# Antibody mutations against an antibiotic biosynthesis monooxygenase

The target is an antibiotic biosynthesis monooxygenase from Paracoccaceae.

Target sequence: MAHVMITHSVADFGTWQQAFVDALPMRQEAGEKSAQIFRDAGDPNTITGLFEWDSADRAKEYVTSARLRTAMEGAGVTSQPQVTFLDGA

Starting antibody Fv, numbered sequentially along each chain: VH: QVQLQQSGAEVKKPGESLKISCEASGYDFTGHLMGWVRQMPGKGLEWMGIIHPKNSGTRYSPPFQGQVTITADRSITTAYLEWSSLKASDTAMYYCARLIIWYNPNDPAPWGQGTLVTVSS VL: DIQMTQSPDSLAVSLGERATINCESSQTLYQSYIDKNNLAWYQQKPGQPPKLLISWASNRQSGVPDRFSGSGSGTSFTLTISSLQAEDVAVYYCQQNVNKDYTFGQGTRLEIK

Here is the predicted structure of the unmutated complex.
Amino acid sequence: MAHVMITHSVADFGTWQQAFVDALPMRQEAGEKSAQIFRDAGDPNTITGLFEWDSADRAKEYVTSARLRTAMEGAGVTSQPQVTFLDGA
Amino acid sequence: QVQLQQSGAEVKKPGESLKISCEASGYDFTGHLMGWVRQMPGKGLEWMGIIHPKNSGTRYSPPFQGQVTITADRSITTAYLEWSSLKASDTAMYYCARLIIWYNPNDPAPWGQGTLVTVSS
Amino acid sequence: DIQMTQSPDSLAVSLGERATINCESSQTLYQSYIDKNNLAWYQQKPGQPPKLLISWASNRQSGVPDRFSGSGSGTSFTLTISSLQAEDVAVYYCQQNVNKDYTFGQGTRLEIK
């Protein structure tokens, strides 16, 4: 079990959120086990997700995939994601 | 063939309104971000803001927030940049360009040909 | 807010000689999860829109001549033209694509000596 924290900005939260919900089957197939989504208090269009994944290798394969990049562009993501891989304590 | 075709040059007076256009073709207009870049005479390039055409969501660079309006018409795959009241300092070349956050070697990274806007009394 | 500073502001180089343009960022452009630096180089010839030459600091875009190369990491990057051609007369811009500001450097004017 691995944890990944991802932060990026979006053009419109509602549109991004719907695309994110719609992509759940794709993320589950790739190894995602859970997701928590937070909006930055100072800029609510900056989004941080905290995810649990089957493994760090599977999470890295997904976050670097062309499939995710296409989905992010279609969802109106406006910045490069900042990605932090975390181990359990 | 991916192309961005901009409207023609404009000569305006201070205080006049203006709306310039950027027509996209050859790709899925709603699946990508579109933005506008200003180049003042003899100066460098500045991103002004972007639009997600699918839902018209926009983000503006701080100097341009409240100074211009970016819109899109999905039915004719066209983005717009609009001023309600032009100033002489708005004299510049304006480019539309597809914003790309994930570059790859084969992405054309299209830019429009530019629209020269001249504002003088 | 990431500041991008190029040097020199202008340079003149003889045909066939090496041209070197530097770009410094106020913050790192390195993205560790993909082991890449998110720095682009654009060429703008007189009267033309900018053209993407180099992405990810060192990856030549399709159709860009081999004489163009990019290098560097972190906060310091270099565009090199190994053998200058007349058609390379242009203004060159670096650009960061790490955050939502998409900041360009101020540009470097390259001329034939």

All structures and outcomes are computed, not measured, and changes in binding reflect how a structure prediction model scores each variant's interface.

## Heavy G31L/R59W and light Q31R/N97E

Heavy Arg59 forms a salt bridge with target Asp43, hydrogen-bonds to the Val10 backbone and rests against Ala11 and Thr78. Light Gln31 contacts target Gln80 and the Pro81 backbone, while heavy Gly31 and light Asn97 only graze the target.

With all four mutated, the candidate is far inferior to the starting design by the score. The model cannot place it reliably, so losing the arginine's polar contacts is only one possible cause.

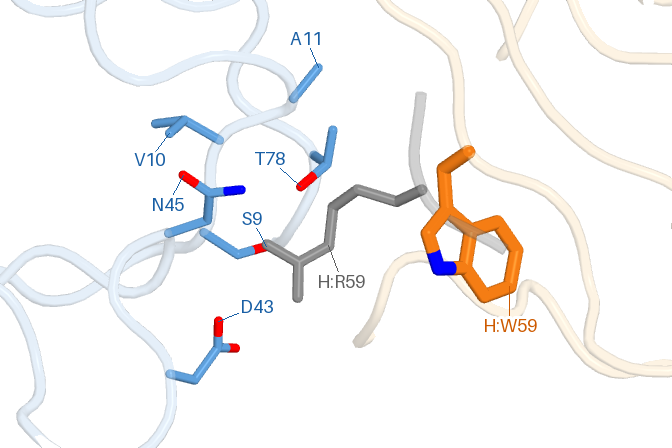
Heavy R59W is shown with the old side chain gray, the new one orange, and target residues including Val10, Asp43 and Thr78 blue. Each close-up shows one of several predicted models, with close polar atoms joined by dashes; only those that persist from model to model count as bonds in the text.

## Heavy L33E/N55T and light W56L/Y102T

Heavy Leu33 lies against target Thr78, whose backbone is hydrogen-bonded by light Tyr102. Heavy Asn55 bonds to target Asp12 and Thr15, and light Trp56 brushes target Gln80.

This combination is also far inferior by the score, leaving the starting design as the running best. No dependable complex emerges. Burying a charge beside target Thr78 could be costly, but no mutation is isolated.

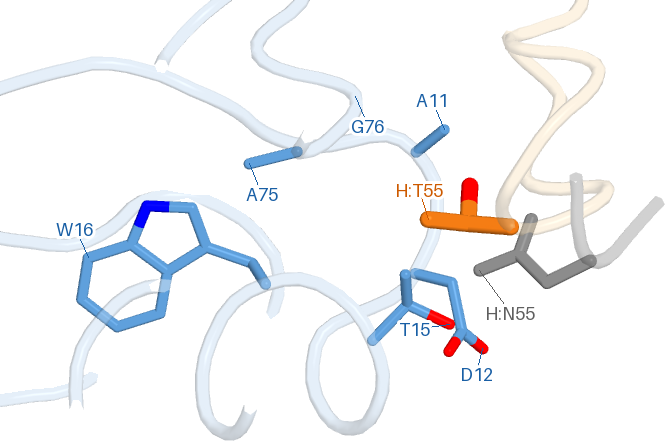
Heavy N55T is laid onto the earlier design's pose, near target Asp12 and Thr15.

## Light Y33L/I34Y/N38D/Y102F

Light Tyr33 covers target Val63, Thr64, Val83 and Phe85. Light Ile34, Asn38 and Tyr102 meet target Thr64, Gln80 and Thr78, respectively.

By the score, the candidate is inferior. Light Asp38 gains a hydrogen bond to target Gln80, but light Leu33 no longer reaches target Phe85, and light Phe102 lacks the hydroxyl to bond with target Thr78. The losses may outweigh the gain.

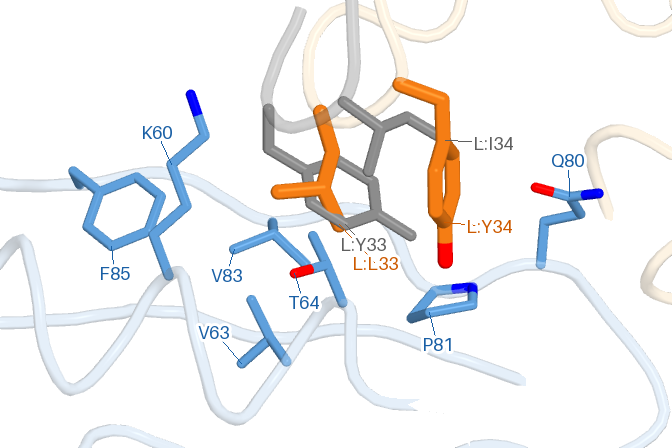
Light Y33L/I34Y appears with target Val63, Thr64, Val83 and Phe85.

## Light V98Y

Light Val98, in CDR-L3, makes only glancing contact with target Gln80. Tyrosine is superior by the score, and this candidate becomes the running best.

Light Tyr98 lies against target Gln82 and makes a backbone hydrogen bond to it, while light Lys100 reaches target Ser9. Wider coverage of these strands plausibly compensates for the hydrogen bonds that the heavy chain loses to target Asp12 and Gln80.

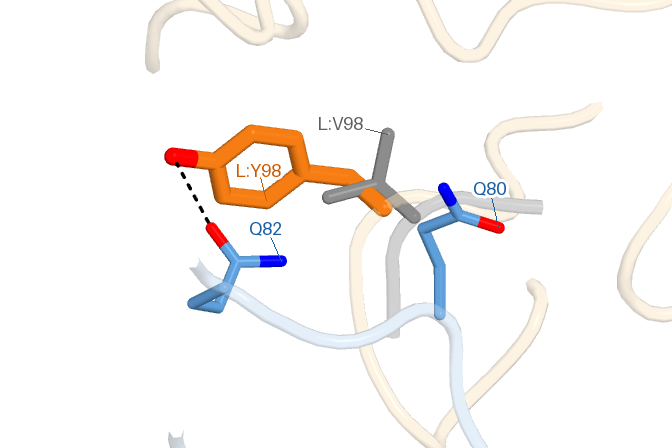
Light V98Y is shown beside target Gln80 and Gln82.

## Light K100Y

Light Lys100, in the same loop, now rests on target Ser9. Replacing it with tyrosine gives a far inferior score, and lysine stays.

The ring contacts target Thr78 instead. A rigid, bulky group may intrude where the heavy chain already sits, though the contacts do not explain so large a drop.

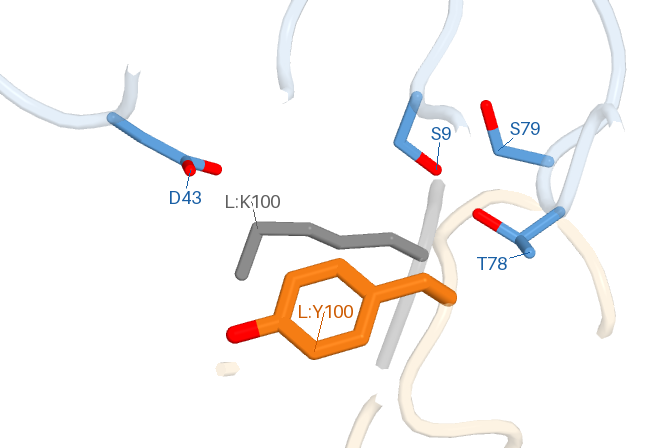
Light K100Y appears with target Ser9, Asp43, Thr78 and Ser79.

## Heavy I101Y

Heavy Ile101, in CDR-H3, fits along the target loop at Thr78, Ser79 and Gln80. The tyrosine candidate is inferior to the running best by the score.

Although larger, the new residue only skims that loop, and heavy Arg59 loses its packing against target Thr78. A compact, branched side chain probably fits here better than a flat ring.

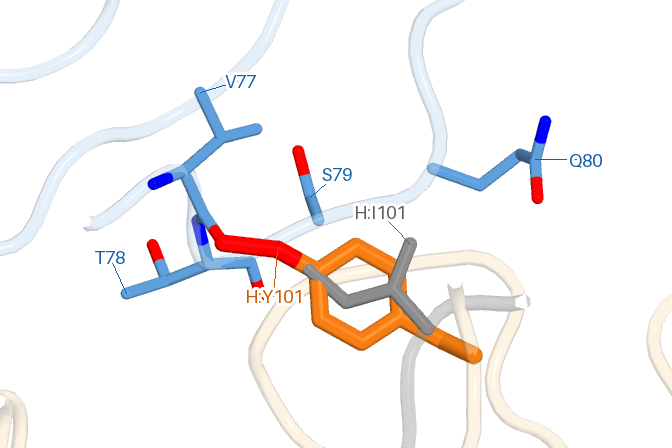
Heavy I101Y is shown along target Val77 to Gln80.

## Heavy H52F/W102F

Heavy His52 sits against target Gly76, and heavy Trp102 against target Arg69, Gln80 and Pro81. The pair of phenylalanines proves superior by the score and is carried forward.

Heavy Phe52 contacts target Gly74 as well as Gly76, and heavy Phe102 adds the target's helical Met72 and Glu73. Heavy Lys54 bonds to the target Gly74 backbone, and heavy Ile101 recovers its backbone bond to target Gln80. Nonpolar rings may seat both loops more closely, but neither mutation can be credited alone.

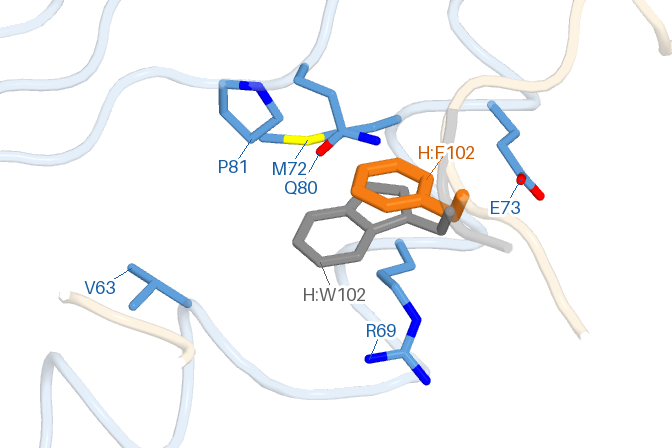
Heavy W102F appears among target Arg69, Met72, Glu73 and Pro81.

## Heavy N55S

Heavy Asn55, in CDR-H2, touches target Asp12 and Thr15 and hydrogen-bonds to the latter. By the score serine is superior, so it joins the running best.

It keeps both neighbors without the hydrogen bond. No new contact explains the gain, although a smaller polar residue may be easier to accommodate.

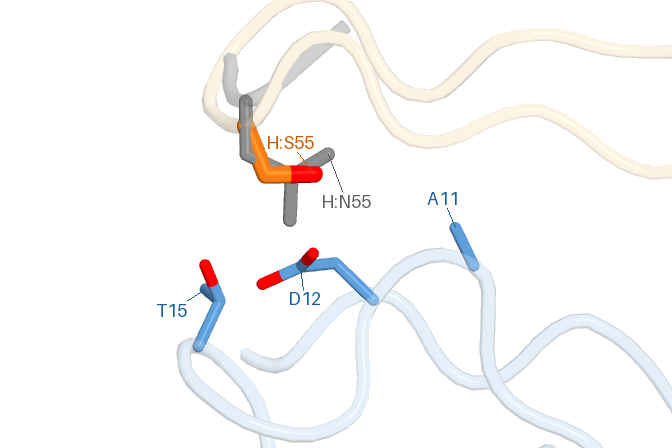
Heavy N55S is shown with target Ala11, Asp12 and Thr15.

## Heavy F102H

Heavy Phe102 nestles among target Arg69, Met72, Glu73, Gln80 and Pro81. Histidine in its place is inferior by the score.

Only a faint contact with target Gln80 survives. The smaller, more polar ring is likely a poor partner for the nonpolar surfaces of methionine and proline.

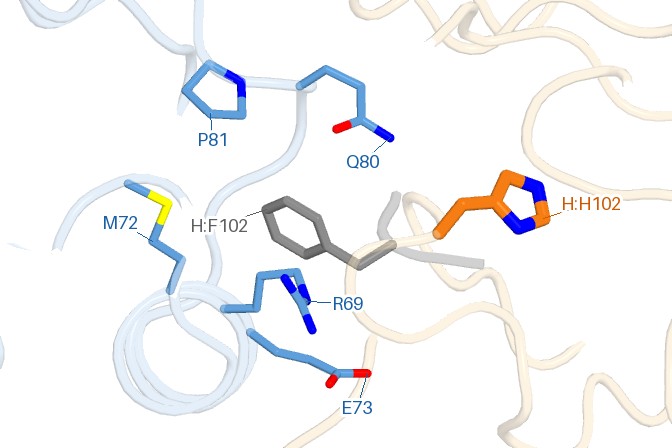
Heavy F102H appears with target Arg69, Met72, Gln80 and Pro81.

## Heavy G31S and light N38D/N99S/D101H

Light Asn38 rests against target Gln80. Heavy Gly31 and light Asn99 merely brush target Glu73 and Ser79, respectively, and light Asp101 has no lasting contact. The candidate is superior by the score, and all four mutations enter the running best.

Light Asp38 adds a hydrogen bond to target Gln80, while the other three positions stay peripheral. Heavy Phe52 reaches target Ala11, and heavy Arg59 replaces light Tyr102 in bonding to the target Thr78 backbone. A carboxylate is a good acceptor for glutamine's amide, but light N38D also occurs in an inferior combination above, so its own contribution is uncertain.

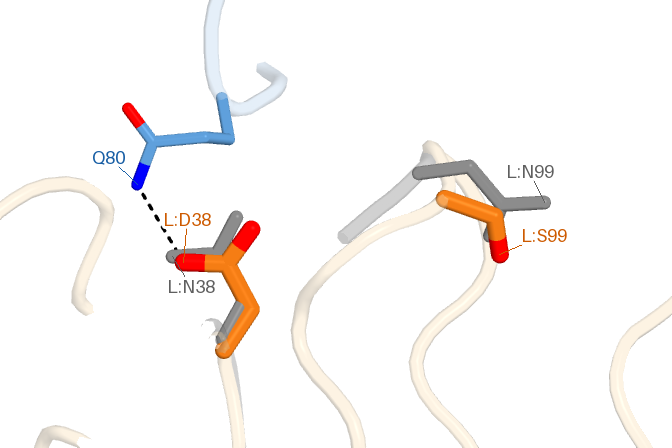
Light N38D/N99S is shown with target Gln80.

## Heavy G57I/F102R

Heavy Gly57 lies just within reach of target Ala11 and Asp12, while heavy Phe102 occupies the patch around target Met72 and Pro81. Mutating both yields a far inferior score.

The model finds no trustworthy arrangement. Arginine would bring positive charge near target Arg69, and isoleucine could crowd CDR-H2, so either might be responsible.

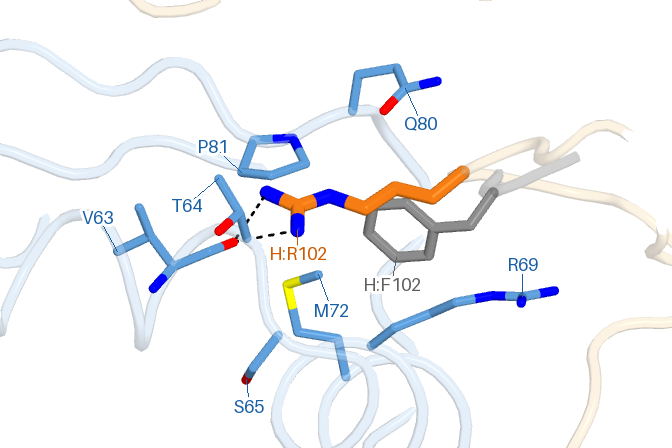
Heavy F102R appears with target Arg69, Met72 and Pro81.

## Heavy G57E and light Y33E

Heavy Gly57 borders target Ala11 and Asp12. Light Tyr33 covers target Val63, Thr64 and Val83 and hydrogen-bonds to Gln80. With glutamate at both positions, the candidate is far inferior by the score.

Heavy Glu57 presses a negative charge close to target Asp12, and light Glu33 shifts toward target Val83, Thr84 and Phe85. Repulsion and the cost of putting a charge on a largely nonpolar patch are both plausible causes.

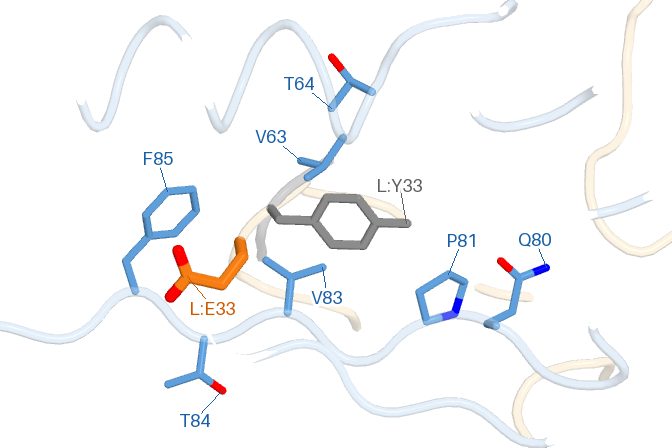
Light Y33E is shown with target Val63, Thr64, Val83 and Phe85.

## Heavy L33Y

Heavy Leu33, in CDR-H1, contacts target Thr78. The score rates tyrosine here far inferior.

The new residue spreads across target Gly76, Val77 and Thr78 and bonds to the Val77 backbone. However, target Gln80 loses its packing with light Gln31 and its hydrogen bond with light Asp38. The extra bulk may gain local contacts at the expense of the light chain's fit.

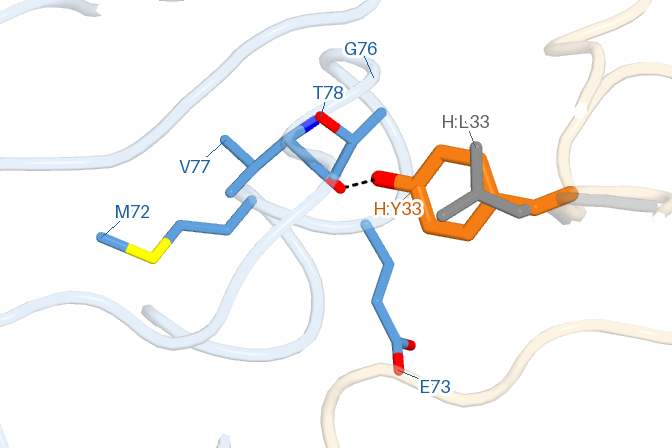
Heavy L33Y appears beside target Gly76, Val77 and Thr78.

## Light K100S

In the running best, light Lys100 touches target Ser9, forms a salt bridge with Asp43 and hydrogen-bonds to Thr46. Serine leaves the score essentially unchanged and is not adopted.

It scarcely reaches the target, but heavy Arg59 takes over the salt bridge with target Asp43 while giving up its bonds to Thr78. This exchange may explain why the lysine is dispensable.

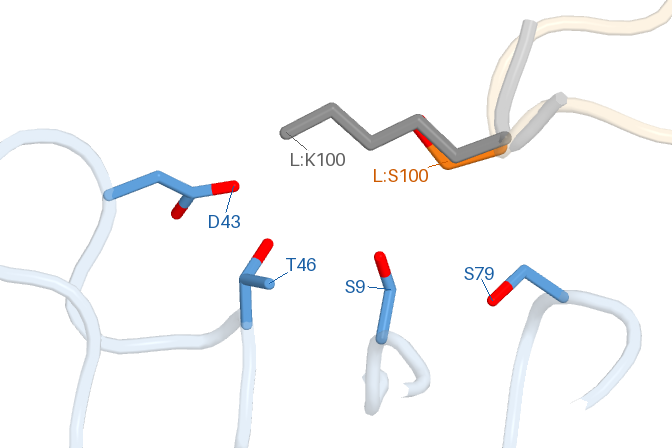
Light K100S is shown with target Ser9, Asp43 and Thr46.

## Light Q31F/Y33F/I34T/Y98K

Light Gln31 and Tyr98 hydrogen-bond to target Gln82, light Tyr33 bonds to target Gln80, and light Ile34 leans on target Thr64. Together, their mutations are far inferior by the score.

All those hydrogen bonds disappear. Light Phe31 still touches target Gln80 and light Phe33 finds nonpolar partners, including target Leu68 and Pro81, but light Thr34 and Lys98 hardly engage. Stripping polar partners from the two target glutamines is a likely cost.

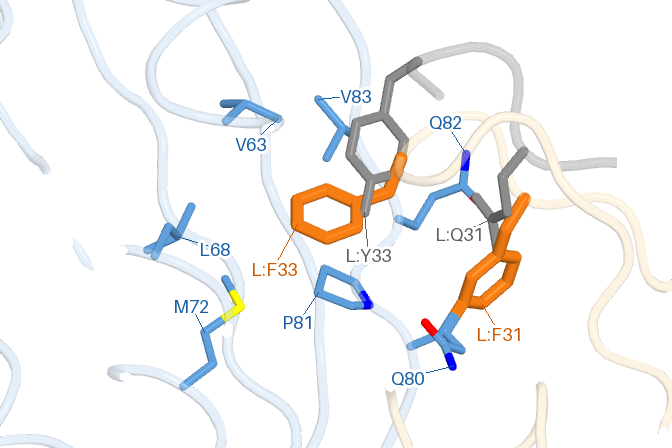
Light Q31F/Y33F appears with target Val63, Leu68 and Gln80 to Val83.

## Heavy L33I

Heavy Leu33, against target Thr78, is exchanged for its isomer. The candidate is about level by the score, and the running best keeps leucine.

Isoleucine preserves the contact, suggesting that size and aliphatic character matter more here than the position of the branch.

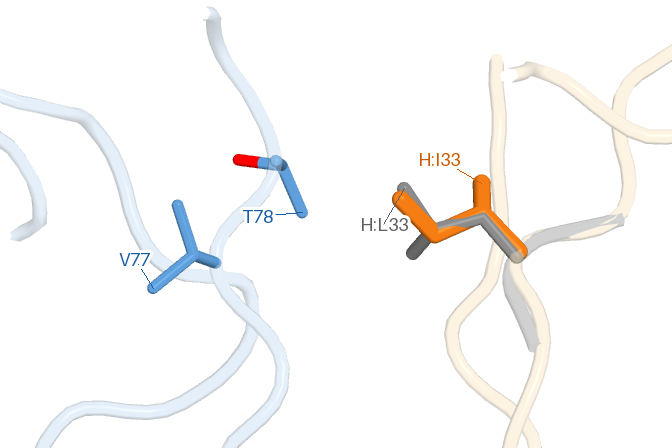
Heavy L33I is shown beside target Val77 and Thr78.

## Heavy L33Q/F52Y/S55G and light Y33T

Heavy Leu33 meets target Thr78, heavy Phe52 covers target Ala11 and Gly74 to Gly76, and heavy Ser55 touches target Asp12 and Thr15. Light Tyr33 spans target Val63, Thr64 and Val83.

By the score, this candidate is far inferior to the running best, and its placement is too uncertain to interpret. Disturbing several packing sites at once may be the cause.

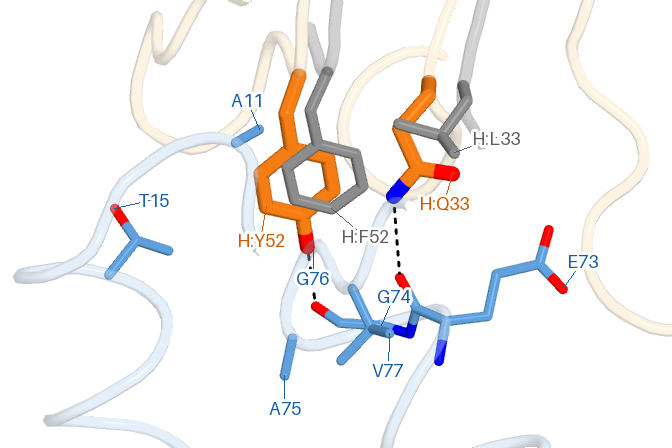
Heavy L33Q/F52Y appears with target Ala11, Thr15 and Glu73 to Val77.

## The resulting design

The overall best carries heavy G31S/H52F/N55S/W102F and light N38D/V98Y/N99S/D101H. It is far superior to the start by the score, and its interface is predicted with confidence.

Final sequence: VH: QVQLQQSGAEVKKPGESLKISCEASGYDFTSHLMGWVRQMPGKGLEWMGIIFPKSSGTRYSPPFQGQVTITADRSITTAYLEWSSLKASDTAMYYCARLIIFYNPNDPAPWGQGTLVTVSS VL: DIQMTQSPDSLAVSLGERATINCESSQTLYQSYIDKNDLAWYQQKPGQPPKLLISWASNRQSGVPDRFSGSGSGTSFTLTISSLQAEDVAVYYCQQNYSKHYTFGQGTRLEIK

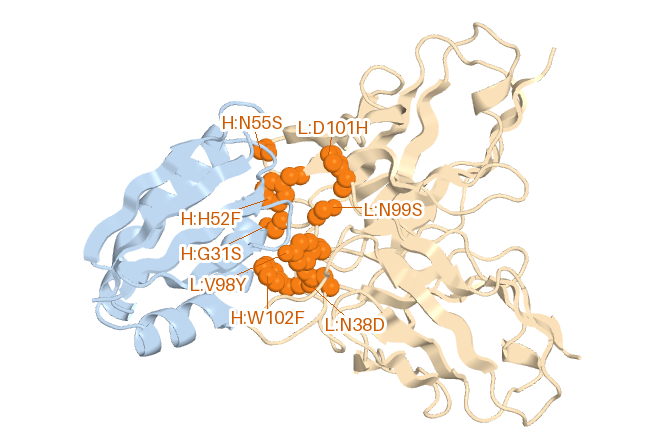
The whole final complex shows the target in pale blue and the binder in pale orange, with mutated side chains as orange spheres.

## What this target wants from a binder

The predictions favor a close fit along target Gly74 to Val83. Medium aliphatic residues suit its center: leucine or isoleucine at heavy 33 and isoleucine at heavy 101. Phenylalanines at heavy 52 and 102 cover the target's Gly74 to Gly76 stretch and its Met72 and Pro81 patch, and a small serine is preferred at heavy 55.

On the light chain, the predictions favor Tyr98 against target Gln82. The best design also places light Tyr33 over target Val63 and Val83, and uses light Gln31, light Asp38 and heavy Arg59 as hydrogen-bond partners for target Gln82, Gln80 and Thr78, respectively, although these four positions are never varied alone.

The predictions disfavor tyrosine at heavy 33, heavy 101 or light 100, and histidine at heavy 102. Combined mutations argue more tentatively against like charges near target Asp12 or Arg69, and against charge on the target's valine patch. Added local contact appears worthwhile only when the rest of the interface can accommodate it.